# Shaping a nanobody against an IrrE-like domain

A leucine on a loop stands out in the otherwise mostly helical site considered here. The target is an IrrE N-terminal-like domain-containing protein from Bacteroidales, possibly just one domain of it, and the binder is a nanobody. All structures and binding effects are computed estimates that no experiment has tested.

Target sequence: MKIKWFESFPENPTNPARTDMQNGVIEINRQAYNLLPSHTKQFVIHHEMGHFVLKTLDECKADDYALSQMALKTKYSLRNHIDSVYLLARDDVKRKYHALMSVLTVMANLGDKEAIKLLQNR

Starting nanobody: QVQLQESGGGLVQAGGSLRLSCAASGYISNILIMGWYRQAPGKEREFVAAINNGGTTKYADSVKGRFTISRDNAKNTVYLQMNSLKPEDTAVYYCAAGVYDPIVKFYWGQGTQVTVSS

In silico complex, binder last:
């Protein structure tokens, strides 16, 4: 996996990154990426790596990959994950809901009783 | 589905050590987090330790400094090295995996007994 920097993506100028799965390259839109909060910058890299590692175009699976790599880190809270997905998903309600449910799953796995109750009642 | 196979439990003297293993198989690409829980007789199952896919760990306060969770990604196996064991560590230890794939699921192993004698 290699990282290439571009000044911008002319066809998609607000997209901070994308994956060239065939060549194993993560492409960064410098202008969009550099505006992101630090935790969202890290999310973007792991999200794109998820597309490559899992060989998937599914945005929710790539989000879950990022969570699986970043969960428990002191400088990347579960709230940071939700905020990062919400910032980048815009009006993709399914992607936002998936991120919330994935965070609840991690919380439940860590013994959070409220998360366990919420997931049991689904 | 995900299958978890635990091993490494047994009987040990206080102050001794054991290493538990949990091998994961099946649709393991969807695992968000893996960890260990334990349940002593008459008590609720409690969190012991967790590890993410990147190797970052979290521990219950009662085991910090004595237990170490680790991961071999090539074998999809998670380990719990338990040192300085105490009688209060006696429990059935369960491996757990958190997965979200249209239905939230919490996969468990069958458990392995750890008994620490005085």

Numbering runs sequentially along each chain rather than following an antibody scheme. Substitutions are always in the nanobody, whose binding loops are CDR1, CDR2 and CDR3. Each round builds on, and is compared with, the best design so far.

## Round 1: G35T

Gly35 in CDR1 only grazes target Asn109. What happens when it becomes threonine?

Prediction: The variant ranks far higher and becomes the best design so far. Thr35 packs against target Asn109, although binder Tyr37 stops doing so. A small branched side chain probably fills space that glycine leaves empty.

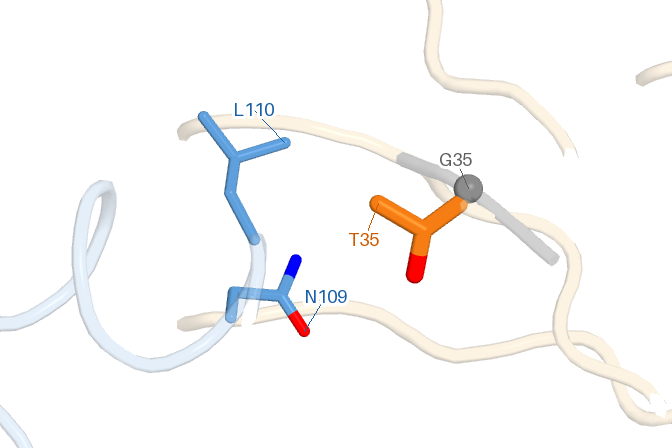
G35T near target Asn109 and Leu110, with the old side chain gray, the new one orange and target residues blue. Throughout, dashed lines are the polar contacts of just the one model drawn; the text goes by what most predictions agree on, which may be fewer bonds.

## Round 2: I33P

Ile33 in CDR1 lies against target Leu72, Val106, Asn109 and Leu110, and its backbone hydrogen-bonds to Asn109. How does proline fare here?

Prediction: It underperforms badly in silico, with no reliable binding pose. Proline restricts the backbone and offers less hydrophobic reach, either of which could unsettle the loop.

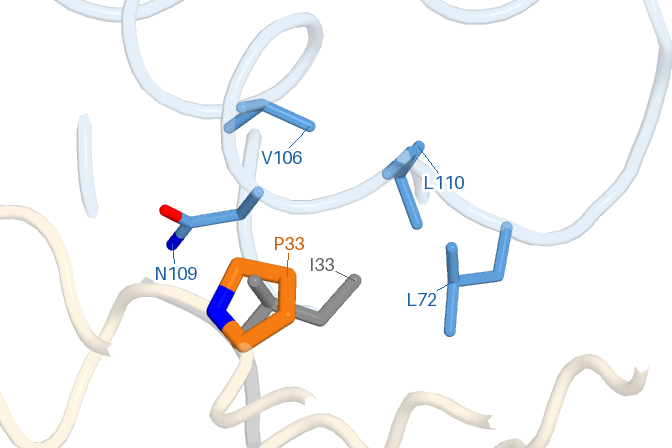
I33P with target Leu72, Val106, Asn109 and Leu110.

## Round 3: G98Q

Gly98 in CDR3 brushes target Thr105 and Asn109. What does glutamine do in its place?

Prediction: Predicted binding is much weaker, and the nanobody has no convincing placement. There may be too little room for a long side chain so near the helix.

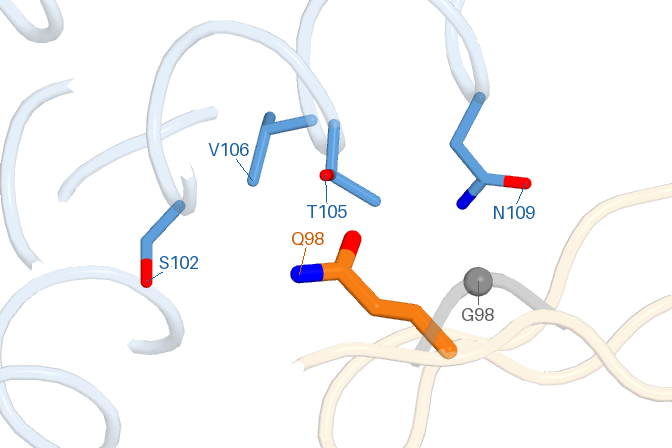
G98Q with target Ser102, Thr105, Val106 and Asn109.

## Round 4: N53T and F106W

Asn53 in CDR2 packs against and hydrogen-bonds to target Ser68, while Phe106 in CDR3 rests on target Ala108, Asn109 and Leu119. What follows from threonine and tryptophan?

Prediction: The pair ranks higher, and both substitutions are carried forward. In a shifted pose, Thr53 hydrogen-bonds to target Gln69 and Trp106 covers target Val106 and Asn109. Binder Ala50 also reaches target Leu72. The broader ring and the new polar pairing may both help, but their effects cannot be separated.

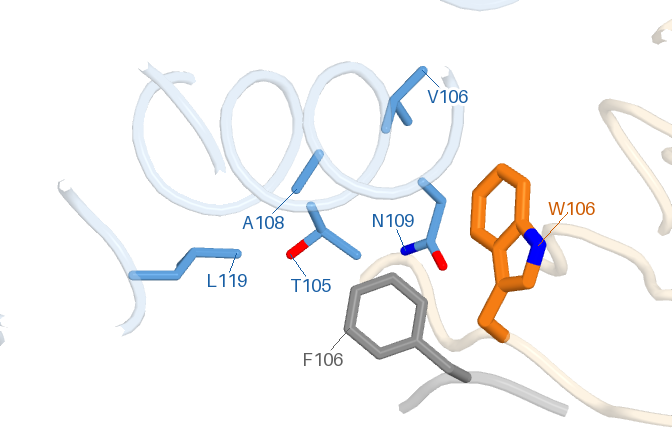
F106W with target Val106, Ala108, Asn109 and Leu119.

## Round 5: I51A and T57V

Ile51 and Thr57, both in CDR2, make only glancing contact with target Leu72. How do alanine and valine compare?

Prediction: The design ranks far lower. Ala51 has no lasting target contact, Val57 stays marginal, and a shift in pose separates binder Ala50 from target Leu72. Position 51 usually faces a nanobody's core, so shrinking it might loosen the loop.

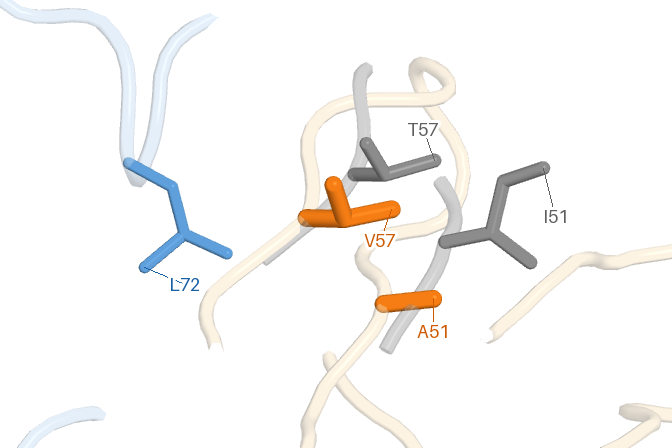
T57V and I51A beside target Leu72.

## Round 6: I33Q

In the current pose, Ile33 sits against target Ser68. What is the effect of glutamine?

Prediction: Predicted binding is far weaker, and no dependable pose emerges. Together with the proline result, this suggests that the position favors isoleucine's branched, nonpolar shape.

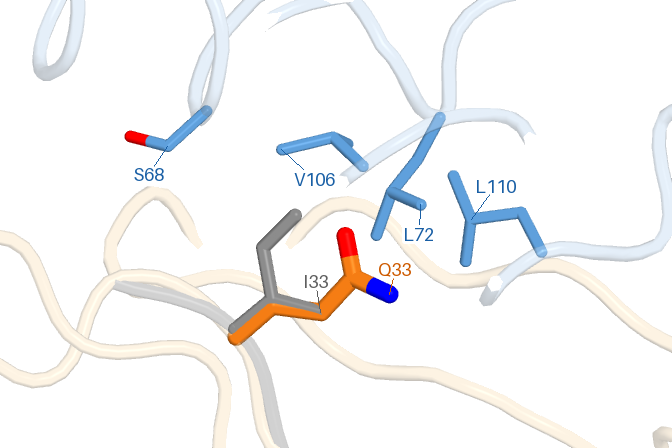
I33Q laid onto the earlier design's pose, with target Ser68, Leu72, Val106 and Leu110.

## Round 7: S29W and K58F

Ser29 in CDR1 skims target Leu54, and Lys58 in CDR2 leans on target Leu72. What do two aromatic side chains bring?

Prediction: They underperform by a wide margin in silico. Trp29 finds no steady partner, while Phe58 meets the same leucine as before. The pose moves, and binder Tyr100 leaves target Lys61 and Asp64. The added bulk apparently buys little packing, though neither substitution can be blamed alone.

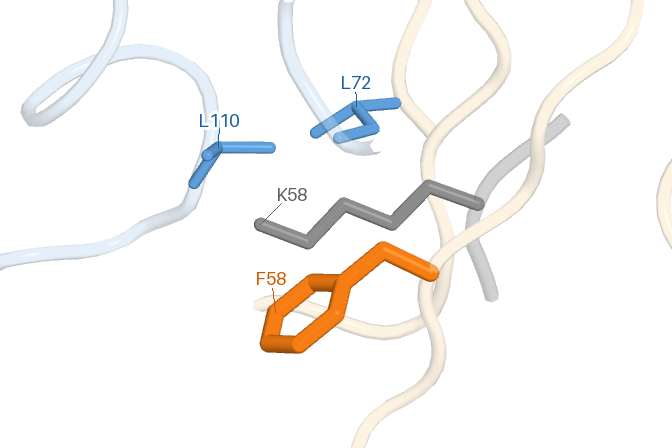
K58F with target Leu72 and Leu110.

## Round 8: G54F

Gly54 in CDR2 lightly touches target Gln69. How does phenylalanine change things?

Prediction: The variant ranks much lower. Phe54 packs against target Gln69, but binder Asn52 loses its hydrogen bond to that residue's backbone. Glycine may permit a turn that holds Asn52 in place, which extra packing cannot make up for.

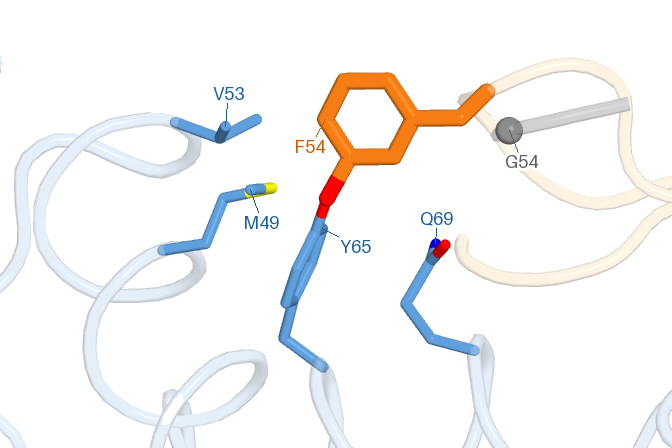
G54F with target Met49, Val53, Tyr65 and Gln69.

## Round 9: A50L and N52Y

Ala50 and Asn52 in CDR2 both contact target Leu72, and Asn52 hydrogen-bonds to the backbone of target Ser68 and Gln69. What happens with leucine and tyrosine?

Prediction: Predicted binding is much weaker, with no trustworthy pose. Crowding near the target's leucine and loss of the asparagine's amide are both plausible causes.

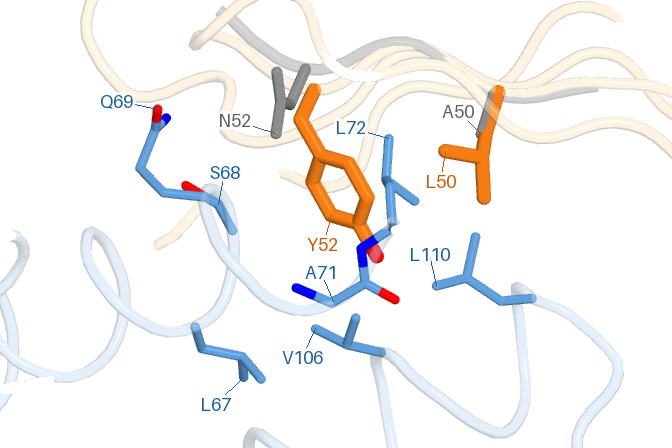
N52Y and A50L laid onto the earlier design's pose, with target Ser68, Gln69 and Leu72.

## Round 10: T56I and V104L

Thr56 in CDR2 touches target Leu72, and Val104 in CDR3 packs against target Asp64 and Val106. Where do isoleucine and leucine leave the design?

Prediction: It ranks lower. As the pose shifts, Ile56 contacts target Leu72 and Lys73, but Leu104 has no consistent contact. The shorter valine may fit between the helices better, although this pair does not isolate that effect.

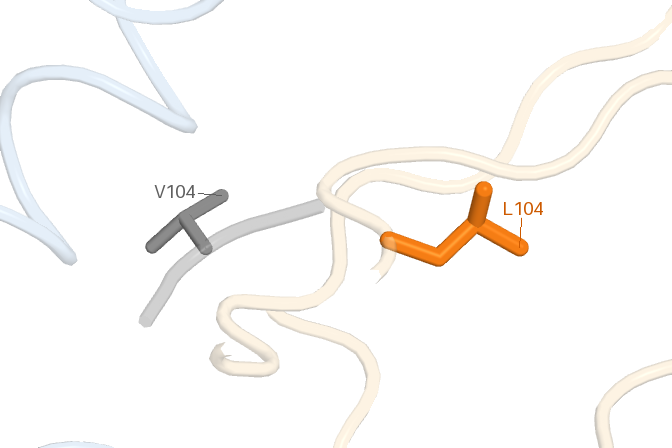
V104L with the old binder laid onto the new pose and no target residue close enough to draw.

## Round 11: T35M and T57Y

Thr35 now only grazes target Leu110, as Thr57 does target Leu72. What comes of methionine and tyrosine?

Prediction: The pair falls far lower in the ranking. Met35 packs against target Asn109 and Leu110, while Tyr57 remains at the fringe. These contacts do not explain the drop.

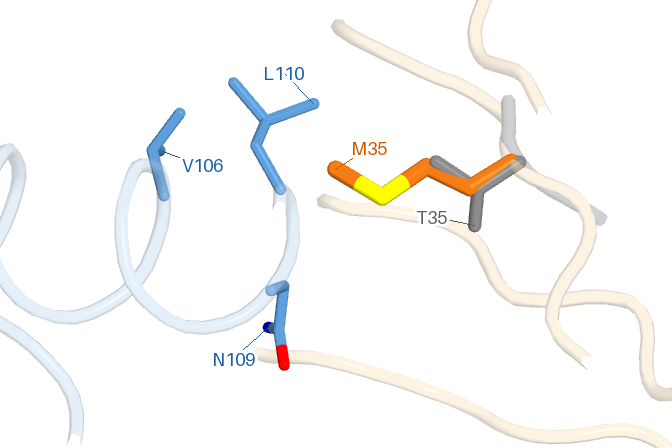
T35M with target Val106, Asn109 and Leu110.

## Round 12: I51P and N52D

Ile51 brushes target Leu72, while Asn52 packs against it and bonds to the backbone of target Ser68 and Gln69. How do proline and aspartate perform?

Prediction: They heavily underperform in silico, leaving the pose unresolved. Aspartate, unlike asparagine, cannot donate side-chain hydrogen bonds to backbone carbonyls, and proline may distort the strand. Either could account for the result.

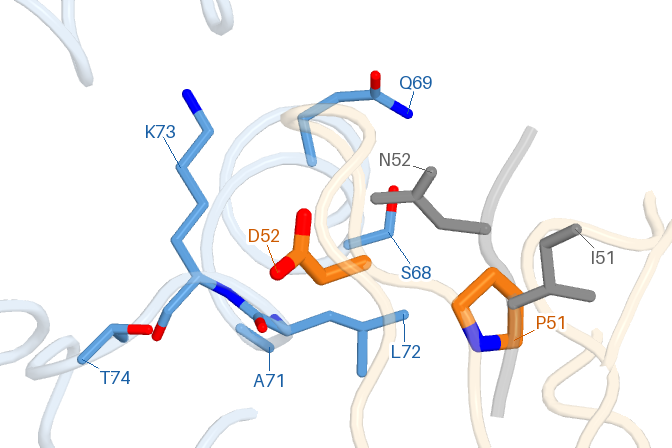
N52D and I51P laid onto the earlier design's pose, with target Ser68, Gln69, Ala71 and Leu72.

## Round 13: Y100F

Tyr100 in CDR3 lies against target Lys61 and Asp64. What does removing its hydroxyl do?

Prediction: Predicted binding is weaker. The pose changes, and Phe100 settles on target His98 and Met101 instead. The hydroxyl probably makes the ring a better match for the charged patch.

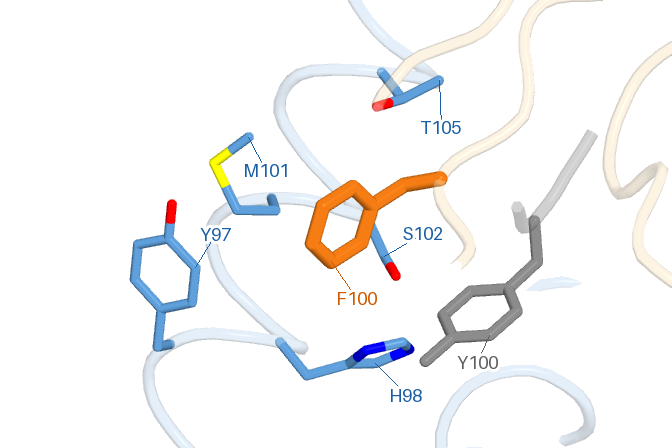
Y100F with the old binder laid onto the new pose, near target His98, Met101 and Ser102.

## Round 14: L32I and T57V

Leu32 in CDR1 packs against target Asp64 and Ser68, and Thr57 skims target Leu72. What do isoleucine and valine change?

Prediction: The ranking is about the same, so neither is kept. In a shifted pose, Ile32 adds target Leu67 and Val106, but binder Asn52 loses its bond to the backbone of target Gln69. Gains and losses may cancel. Val57 stays peripheral and seems tolerated, which points toward I51A as the problem in round 5.

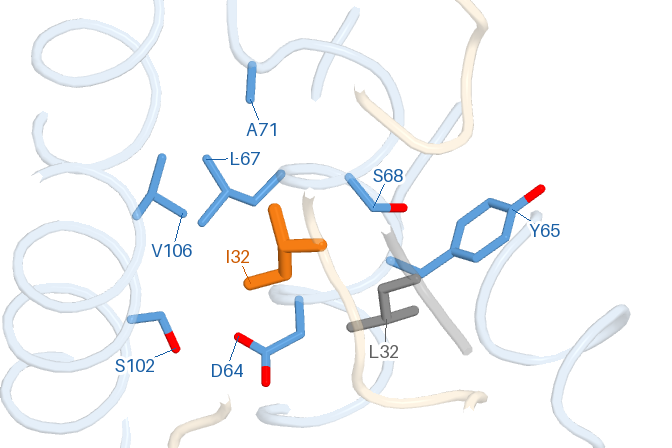
L32I with target Asp64, Leu67, Ser68 and Val106.

## Round 15: T35P and W106Q

Thr35 lightly touches target Leu110, and Trp106 covers target Val106 and Asn109. What results from proline and glutamine?

Prediction: Predicted binding is far weaker. The pose moves, with Pro35 against target Asn109 and Gln106 only brushing target Ala108 and Asn109. Losing the broad ring could be costly, as could placing proline in a strand.

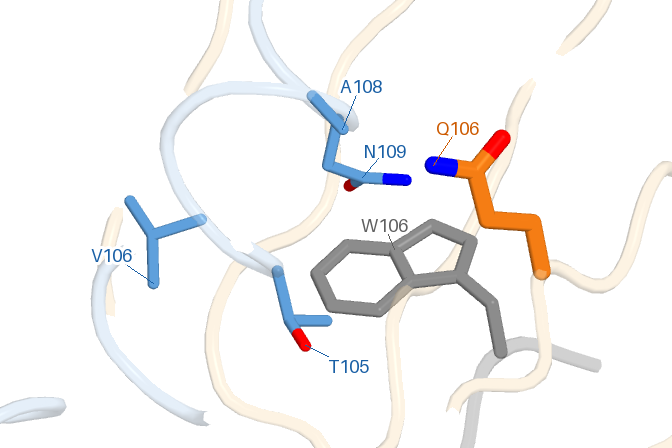
W106Q with target Thr105, Val106, Ala108 and Asn109.

## Round 16: I28T and I103P

Ile28 in CDR1 has no regular target contact, while Ile103 in CDR3 rests on target His98. How do threonine and proline fare?

Prediction: The pair outperforms the best design so far in silico, and both are kept. Thr28 still has no steady partner, but Pro103 packs against target His98, Met101 and Ser102. Binder Tyr100 also gains a hydrogen bond to target Asp58. Proline may hold CDR3 in a suitable shape, though a contribution from Thr28 cannot be excluded.

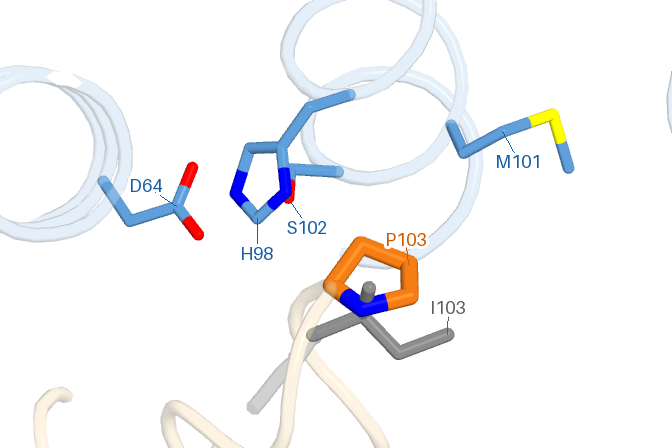
I103P with target Asp64, His98, Met101 and Ser102.

## The resulting design

The best design overall comes from round 16 and carries I28T, G35T, N53T, I103P and F106W. It ranks far higher than the starting nanobody, and its interface is predicted with confidence.

Final nanobody: QVQLQESGGGLVQAGGSLRLSCAASGYTSNILIMTWYRQAPGKEREFVAAINTGGTTKYADSVKGRFTISRDNAKNTVYLQMNSLKPEDTAVYYCAAGVYDPPVKWYWGQGTQVTVSS

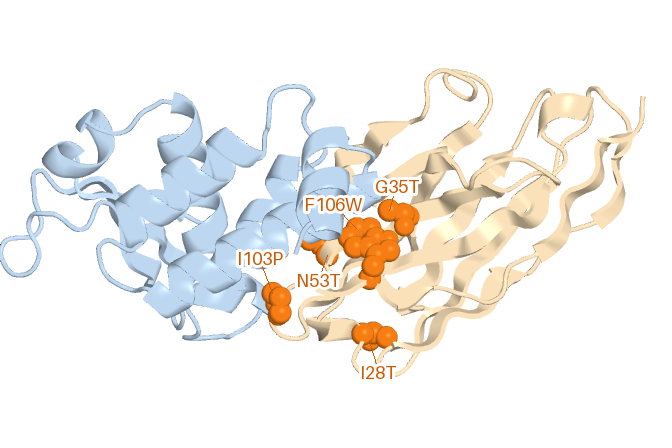
The final complex, with the target pale blue, the binder pale orange and the side chains that differ from the start as orange spheres.

## What this target wants

Along the target helix from His98 to Leu110, the predictions favor closely fitting, largely nonpolar side chains: Pro103, Val104 and Trp106 in CDR3, with framework Phe47 against target Leu110. Nearby, they favor a compact threonine at binder position 35 and glycine at 98.

Around target Ser68, Gln69 and Leu72, they favor a mixture. Binder Leu32 and Ile33 supply branched nonpolar packing, Asn52 and Thr53 supply hydrogen bonds, and Ala50 and Lys58 rest on the target's leucine. By target Asp58, Lys61 and Asp64, binder Tyr100 is preferred with its hydroxyl intact. Binder Asn30 and Tyr37 add hydrogen bonds to target Lys61 and the backbone of target Asn109, respectively.

The predictions argue against proline or glutamine at binder position 33 and against bulky replacements for Gly54 or Gly98. Replacing Ile51 or Asn52 also looks risky, although that evidence comes only from paired substitutions. Throughout, they favor side chains that fit the local shape and preserve hydrogen bonds over those that simply add contact.